Q: A leucine flanked by a valine and a cysteine sits midway along the target strand that this 84-residue minibinder pairs with. The target is a DUF2147 domain-containing protein from Aurantimonadaceae.

Target sequence: MRRFLLSAALLAFASSSASAEEPILGKWRAPGGGIVEVTNCGGAYCATVVSGRHKGKTAGRMNGSEGTYEGTVTDPRDDRSYSGRAAVDGDVLKLKGCALKVLCKTQTWTRA

Starting binder: SEEKLEYLSELMKEKFFGDYSLEEVKEIVKSANYEILFSRLKKKFPKKAEEVLGFMRAKPGDEVSFDLENSSYEDLKSFVEYFQ

Backbone model:
Amino acid sequence: MRRFLLSAALLAFASSSASAEEPILGKWRAPGGGIVEVTNCGGAYCATVVSGRHKGKTAGRMNGSEGTYEGTVTDPRDDRSYSGRAAVDGDVLKLKGCALKVLCKTQTWTRA
Amino acid sequence: SEEKLEYLSELMKEKFFGDYSLEEVKEIVKSANYEILFSRLKKKFPKKAEEVLGFMRAKPGDEVSFDLENSSYEDLKSFVEYFQ
């Protein structure tokens, strides 16, 4: 009785993590040169300072999808938080934070 | 919106810029001139101005504005009334 084992090497590729698809994720250069990293944190997007003298401080927490987000922006200099919005278009992040809902500051961040 | 610009400017003139014309105040509001706003508000209300304007410390690439498009009339009034 002659029976050959067929060698079939099937390479199963697991799908990569879906969190890499959100355009807000990754490292961003703020005005003045500081680097902030945005990571998935329990279904939200958490920003942490990863360079300079404020390294390790929280810089914000956002919710949203597909390049449009809103939540809280935190100034690492004094840890004050503000309502904020982020809009991502490719390698550009427009970050808008508002005091008393009315007086707003917009920054342009670039992908680092 | 031109209506909200007029409304906020009238409140800002009455509360903070009584010595300015309404047209001058409208230009301050449109530009959100940080130096003029910071100087005036801090002189009159130093603690509350520092609380609000600490956020506004300029860095390269920063743009300051009043968000007239997304603010209600109540929001605009509450902003001005915060400084008492």

How are the binder's variants judged?

A: Each is compared with the baseline, the best design so far. All structures and binding outcomes here are computed, not measured.

Q: Should the V64F variant be considered a downgrade from the start?

A: No, it is predicted to be a lateral move, so the baseline stands. On the binder's strand, Val64 only grazes target Leu103, Cys104 and Lys105, while Phe64 rests against Lys105. Binder Asp75 also gains a salt bridge to target Lys101, with no clear benefit.

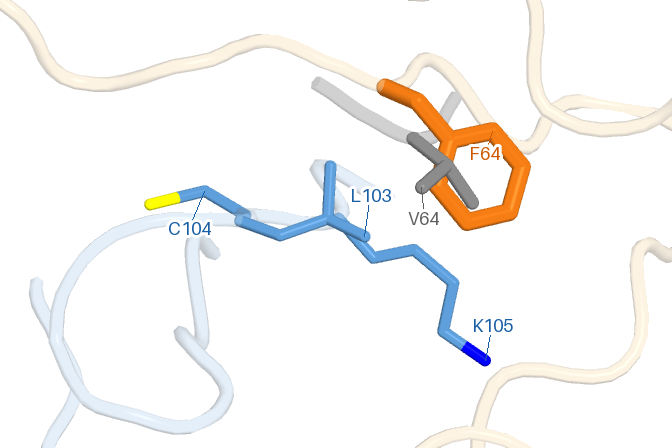
V64F near target Leu103, Cys104 and Lys105, with the old side chain gray, the new one orange and target residues blue. Here and below, any dashes link polar atoms that lie close in one sampled model; the text follows the consensus of the predictions, so the two can differ.

Q: Is binding worse or better with L53A?

A: Neither; predicted binding is unchanged, and leucine stays. Leu53, in the binder's fourth helix, only brushes target Leu103, and alanine makes no lasting contact, so there is probably little to lose.

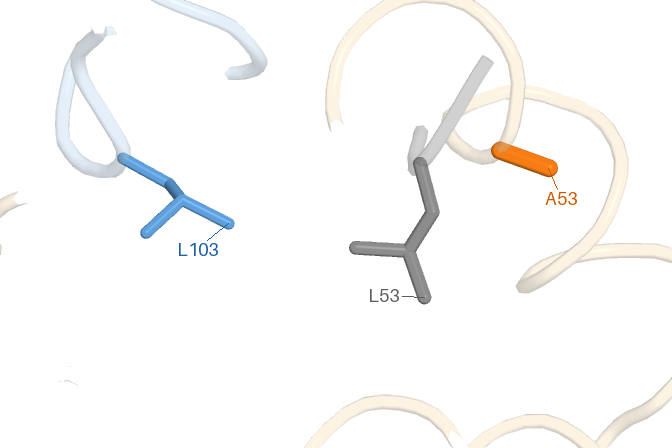
L53A beside target Leu103.

Q: If we make A58P, do we lose affinity?

A: No, we are predicted to gain it, and this becomes the baseline. Ala58, in a binder loop, has no stable contact, while proline lightly touches target Lys105. Binder Met56 and Lys59 gain packing with target Ala99 and Arg77 respectively, as binder Phe55 loses packing with target Gly97 and Lys105. Proline restricts the backbone and may steady a useful loop shape.

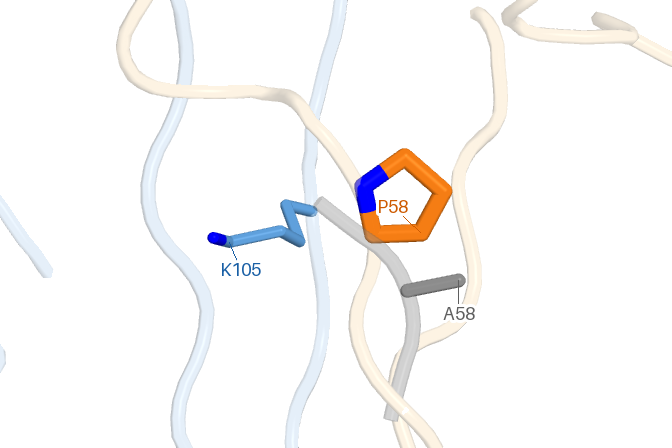
A58P near target Lys105.

Q: Does D67V render the binder less effective?

A: Yes, far less effective in the prediction, so aspartate stays. Binder Asp67, in the loop after the strand, makes a salt bridge with target Lys96 and a backbone hydrogen bond with target Val102. The variant cannot be placed reliably on the target, so its contacts are unknown, but losing the charge pair is a plausible cause.

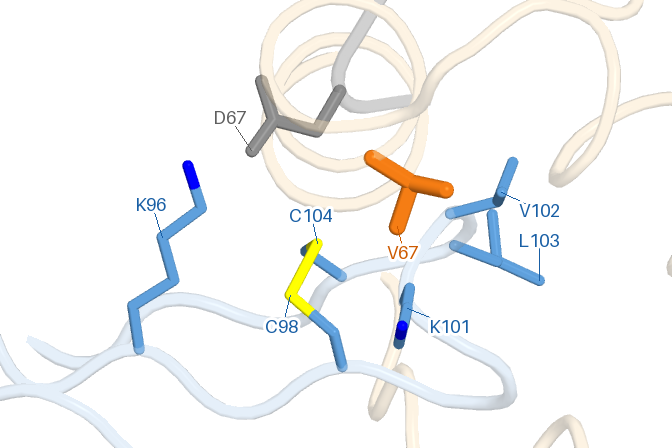
D67V laid onto the earlier design's pose, near target Lys96, Val102 and Cys104.

Q: Does the F55Y variant lose or gain affinity relative to the baseline?

A: Neither is expected, and it is not kept. In the fourth helix, binder Phe55 lies against target Tyr82 and Ala99, and its backbone hydrogen-bonds to target Lys105. Tyrosine lies against target Arg80 and Tyr82, apparently an even trade.

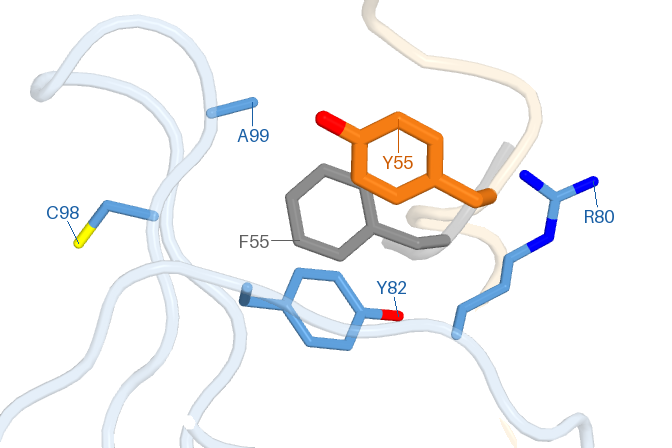
F55Y among target Arg80, Tyr82, Cys98 and Ala99.

Q: How does F79L change affinity?

A: It probably leaves modelled affinity unchanged, and the baseline holds. Phe79, in the binder's fifth helix, covers target Leu100, Val102 and Leu103. Leucine keeps the first two, which suggests that a smaller hydrophobic side chain suffices.

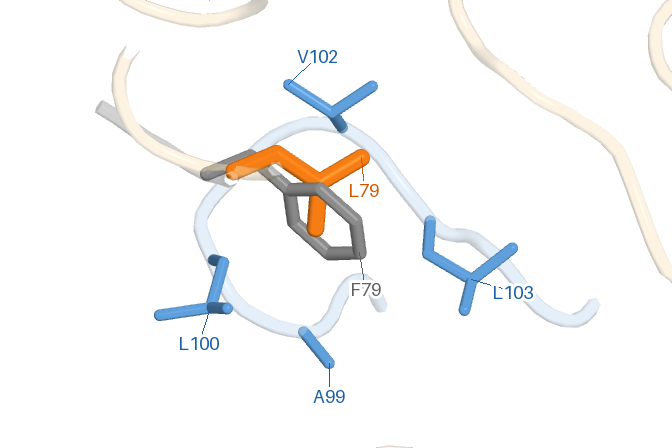
F79L facing target Leu100, Val102 and Leu103.

Q: Should L53F count as a downgrade?

A: No, it is essentially a sideways step in the prediction and is set aside. In this baseline binder Leu53 nestles against target Leu103, as does phenylalanine. Binder Phe55 loses its hydrogen bond to target Lys105, but binder Lys59 moves clear of the like-charged target Arg77, perhaps offsetting that.

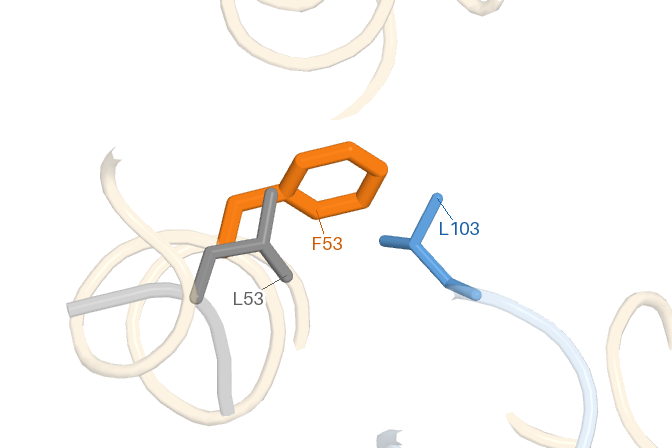
L53F beside target Leu103.

Q: Is binding worse or better with V64F, now that Pro58 is present?

A: Better, as modelled, and it joins the baseline. Both valine and phenylalanine contact target Leu103, but the fourth helix changes partners. The backbones of binder Gly54 and Phe55 now hydrogen-bond to target Arg80, Phe55 leaves target Ala99 and Lys105, and binder Met56 trades target Leu103 for target Tyr82. The same mutation is neutral without Pro58, so its value seems to depend on that loop.

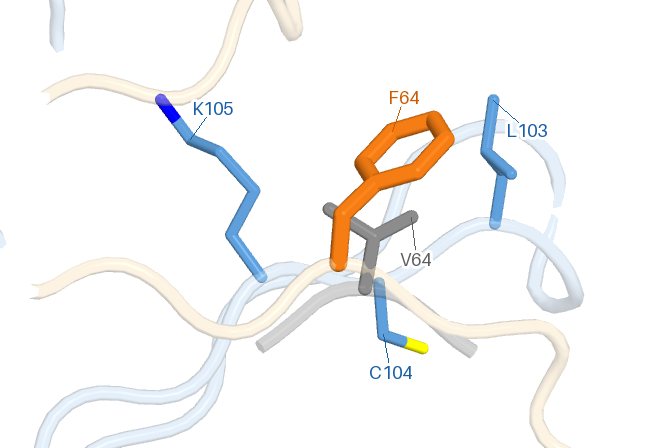
V64F near target Leu103, Cys104 and Lys105.

Q: Do we lose affinity with F66W?

A: Yes, predicted affinity falls, so phenylalanine stays. Either ring on the binder's strand meets target Val102 and Leu103, but both backbone bonds to target Arg80 disappear, as does binder Met56's contact with target Tyr82. The larger ring may shift how the binder sits.

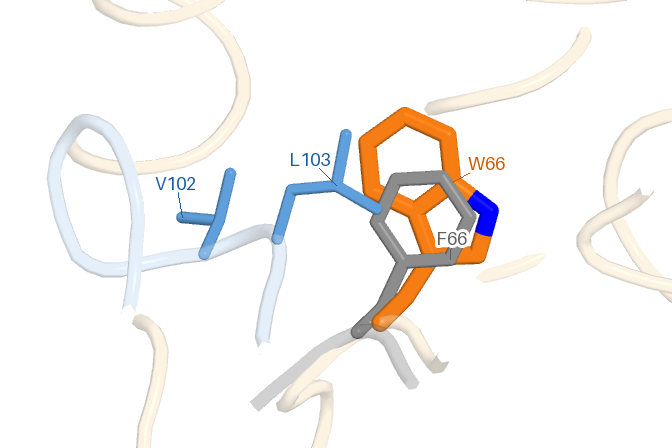
F66W against target Val102 and Leu103.

Q: Does D62E make the binder less effective?

A: No, it is computed to be equally effective, and the baseline stands. In this binder loop, both acids form a salt bridge with target Lys105 and a hydrogen bond with target Gln107. The bridge to target Arg77 and the backbone bonds to target Arg80 go, but new bonds, including binder Gly61 to target Thr108, may compensate.

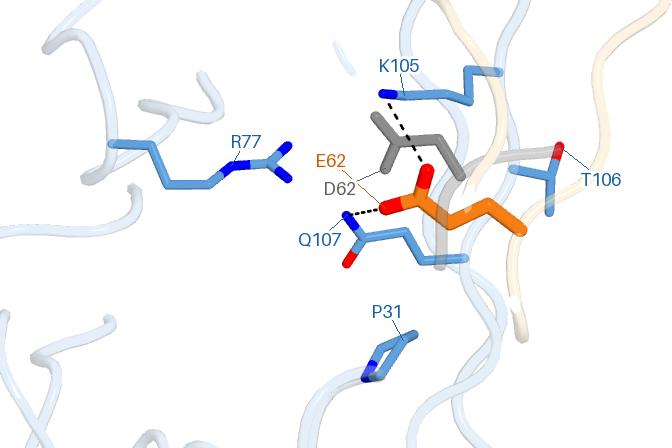
D62E near target Arg77, Lys105 and Gln107.

Q: Does the S65E variant lose or gain affinity?

A: It loses predicted affinity and is dropped. Glutamate keeps the binder strand's backbone bond to target Cys104 and adds a salt bridge to target Lys96. However, the fourth helix loses its bonds to target Arg80 and its Met56 contact with target Tyr82, which may outweigh the new charge pair.

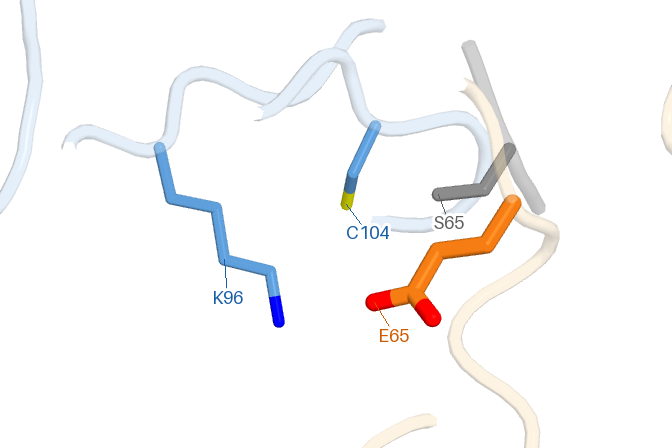
S65E near target Lys96 and Cys104.

Q: How does G54L change affinity?

A: The prediction is that it lowers it, so glycine stays. Binder Gly54, in the fourth helix, hydrogen-bonds through its backbone to target Arg80. Leucine merely skims that arginine, and binder Phe55 leaves it while gaining target Cys98 and Ala99. Added bulk seems to hinder the helix's approach to Arg80.

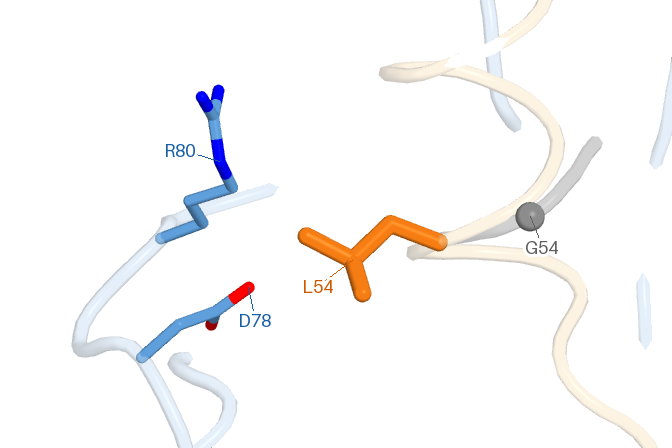
G54L near target Asp78 and Arg80, with the old binder laid onto the new pose.

Q: Is F55D a downgrade from the baseline?

A: Yes, a predicted downgrade, and it is not kept. Aspartate forms a salt bridge with target Arg80 but gives up the ring's packing against target Tyr82, and binder positions 54 and 55 lose their backbone bonds to Arg80. A matching charge apparently cannot cover those losses.

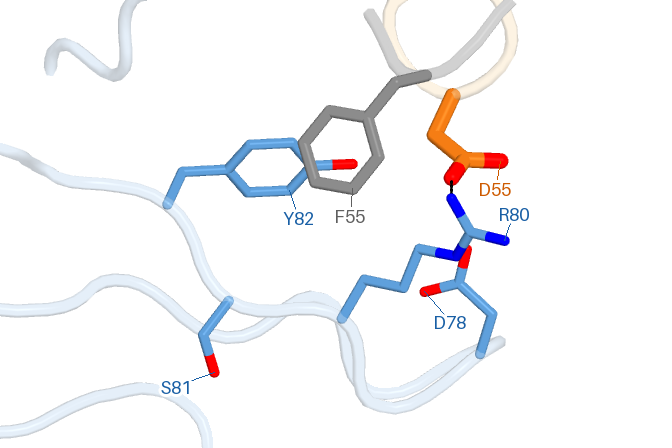
F55D near target Asp78, Arg80 and Tyr82.

Q: Is binding worse or better with F55P?

A: Far better in the prediction, and this becomes the baseline. Proline keeps the packing against target Arg80 but loses the backbone bond and the target Tyr82 contact. Binder Glu51 replaces Gly54 in bonding to Arg80, and binder Met56 regains target Leu103. With tyrosine neutral and aspartate worse, the gain may come from proline shaping the end of the helix.

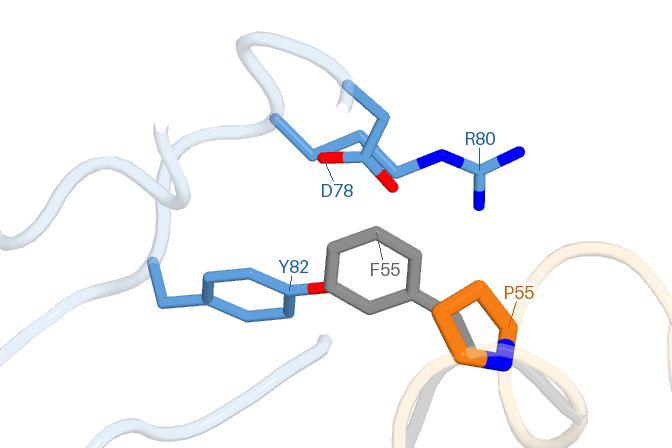
F55P near target Asp78, Arg80 and Tyr82, with the old binder laid onto the new pose.

Q: If we make V52A, do we lose affinity?

A: Yes, computed affinity falls, and valine stays. Alanine still reaches target Leu100 from the fourth helix, but binder Pro55, Met56 and Asp67 lose packing with target Arg80, Leu103 and Val102 respectively. Valine's bulk may help seat the helix.

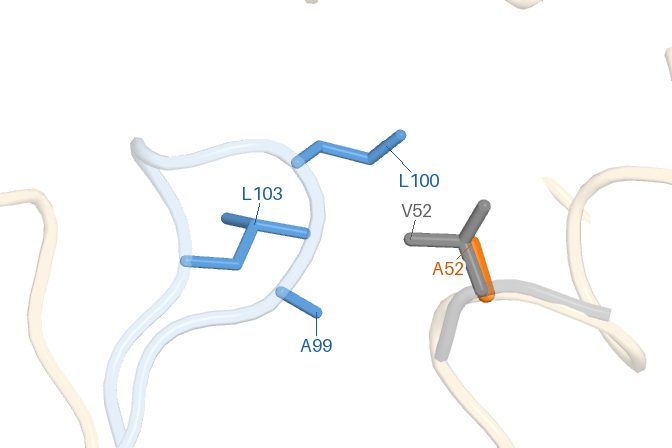
V52A facing target Ala99, Leu100 and Leu103.

Q: Does R57W render the binder less effective?

A: Yes, it is expected to be less effective, so arginine stays. Either residue in this binder loop only grazes target Lys105, so the local contacts do not explain it. Farther off, binder Phe64 shifts from target Leu103 to Lys105, and binder Asp75 loses its salt bridge with target Lys101.

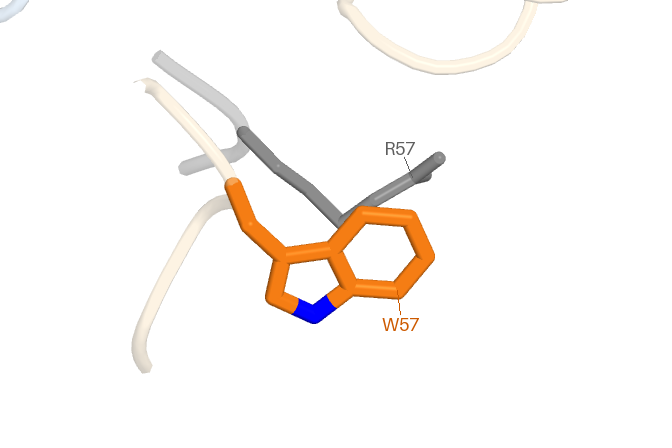
R57W, with no target residue close enough to be drawn.

Q: Does the V52F variant lose or gain affinity?

A: It loses a great deal of predicted affinity and is dropped. Where binder Val52 meets target Leu100, the ring also reaches Ala99 and Leu103. Yet binder Asp67 loses its salt bridge to target Lys96, and binder Met56 leaves target Lys105. Since alanine also fares worse, this spot seems to suit a valine-sized group.

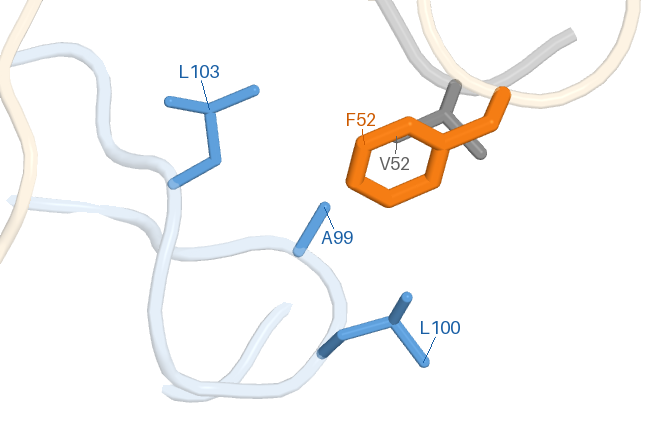
V52F facing target Ala99, Leu100 and Leu103.

Q: How does E51D change affinity?

A: It probably leaves predicted affinity where it is, and the baseline holds. Both acids bond to target Arg80 through the backbone of the binder's fourth helix. Aspartate adds a salt bridge to it, but such pairs often yield little because water competes for both charges.

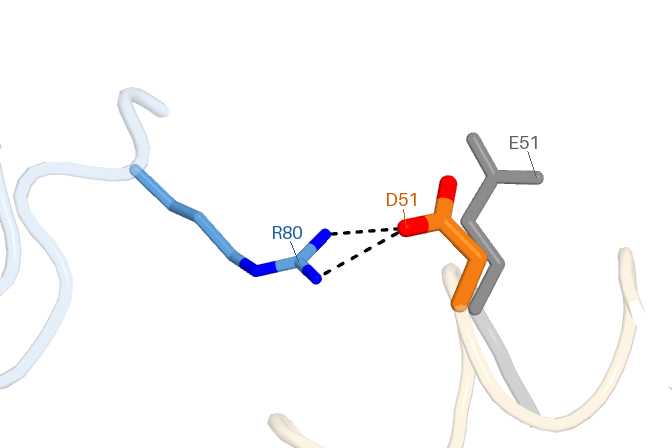
E51D beside target Arg80.

Q: Should F64L be considered a downgrade?

A: Yes, a large one as modelled, so phenylalanine stays. Leucine still contacts target Leu103 from the binder's strand, but binder Glu51 loses its bond to target Arg80, and binder Asp67 loses packing with target Lys96 and Val102. The ring's size and shape may keep helix and strand seated together in this background.

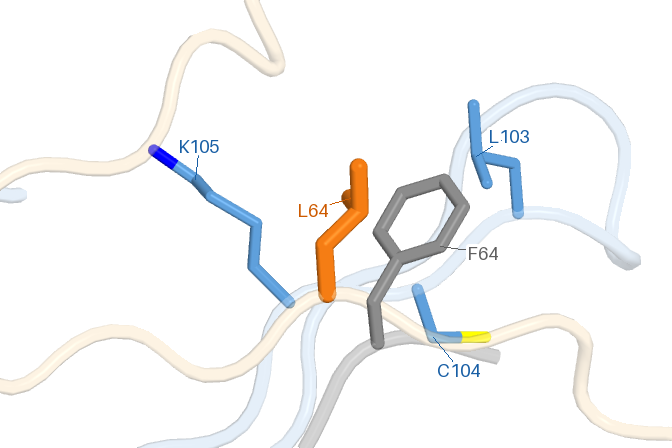
F64L near target Leu103, Cys104 and Lys105.

Q: Which design is best overall?

A: The one carrying A58P, V64F and F55P, which is predicted to bind far better than the start, with a confidently modelled interface.

Its sequence: SEEKLEYLSELMKEKFFGDYSLEEVKEIVKSANYEILFSRLKKKFPKKAEEVLGPMRPKPGDEFSFDLENSSYEDLKSFVEYFQ

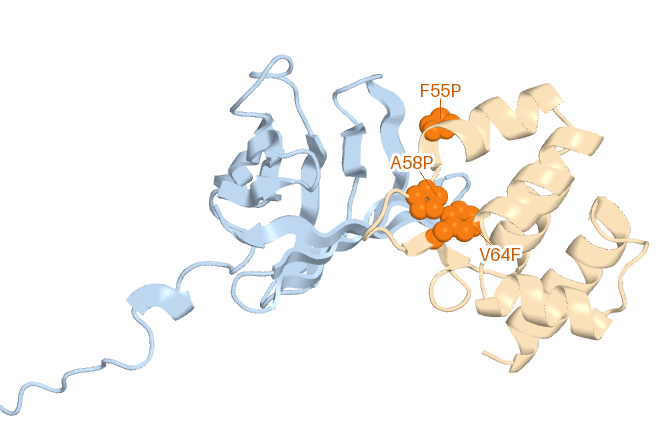
The whole final complex, with the target pale blue, the binder pale orange and the side chains changed by F55P, A58P and V64F as orange spheres.

Q: What does this target want from a binder?

A: The predictions favor backbone pairing of binder residues 63, 65 and 67 with target Thr106, Cys104 and Val102, with Asp67 also meeting target Lys96. They favor hydrophobic cover for target Leu100, Val102 and Leu103, supplied by binder Val52, Met56, Phe64, Phe66 and either phenylalanine or leucine at 79. Prolines at binder positions 55 and 58 are preferred, probably for backbone shape, while either acid serves at 51 and 62.

On the binder, they disfavor valine at 67, alanine or phenylalanine at 52, leucine at 54 or 64, and tryptophan at 57 or 66. They also disfavor aspartate at 55 and glutamate at 65, where a new salt bridge comes with the loss of the helix's backbone bonds to target Arg80.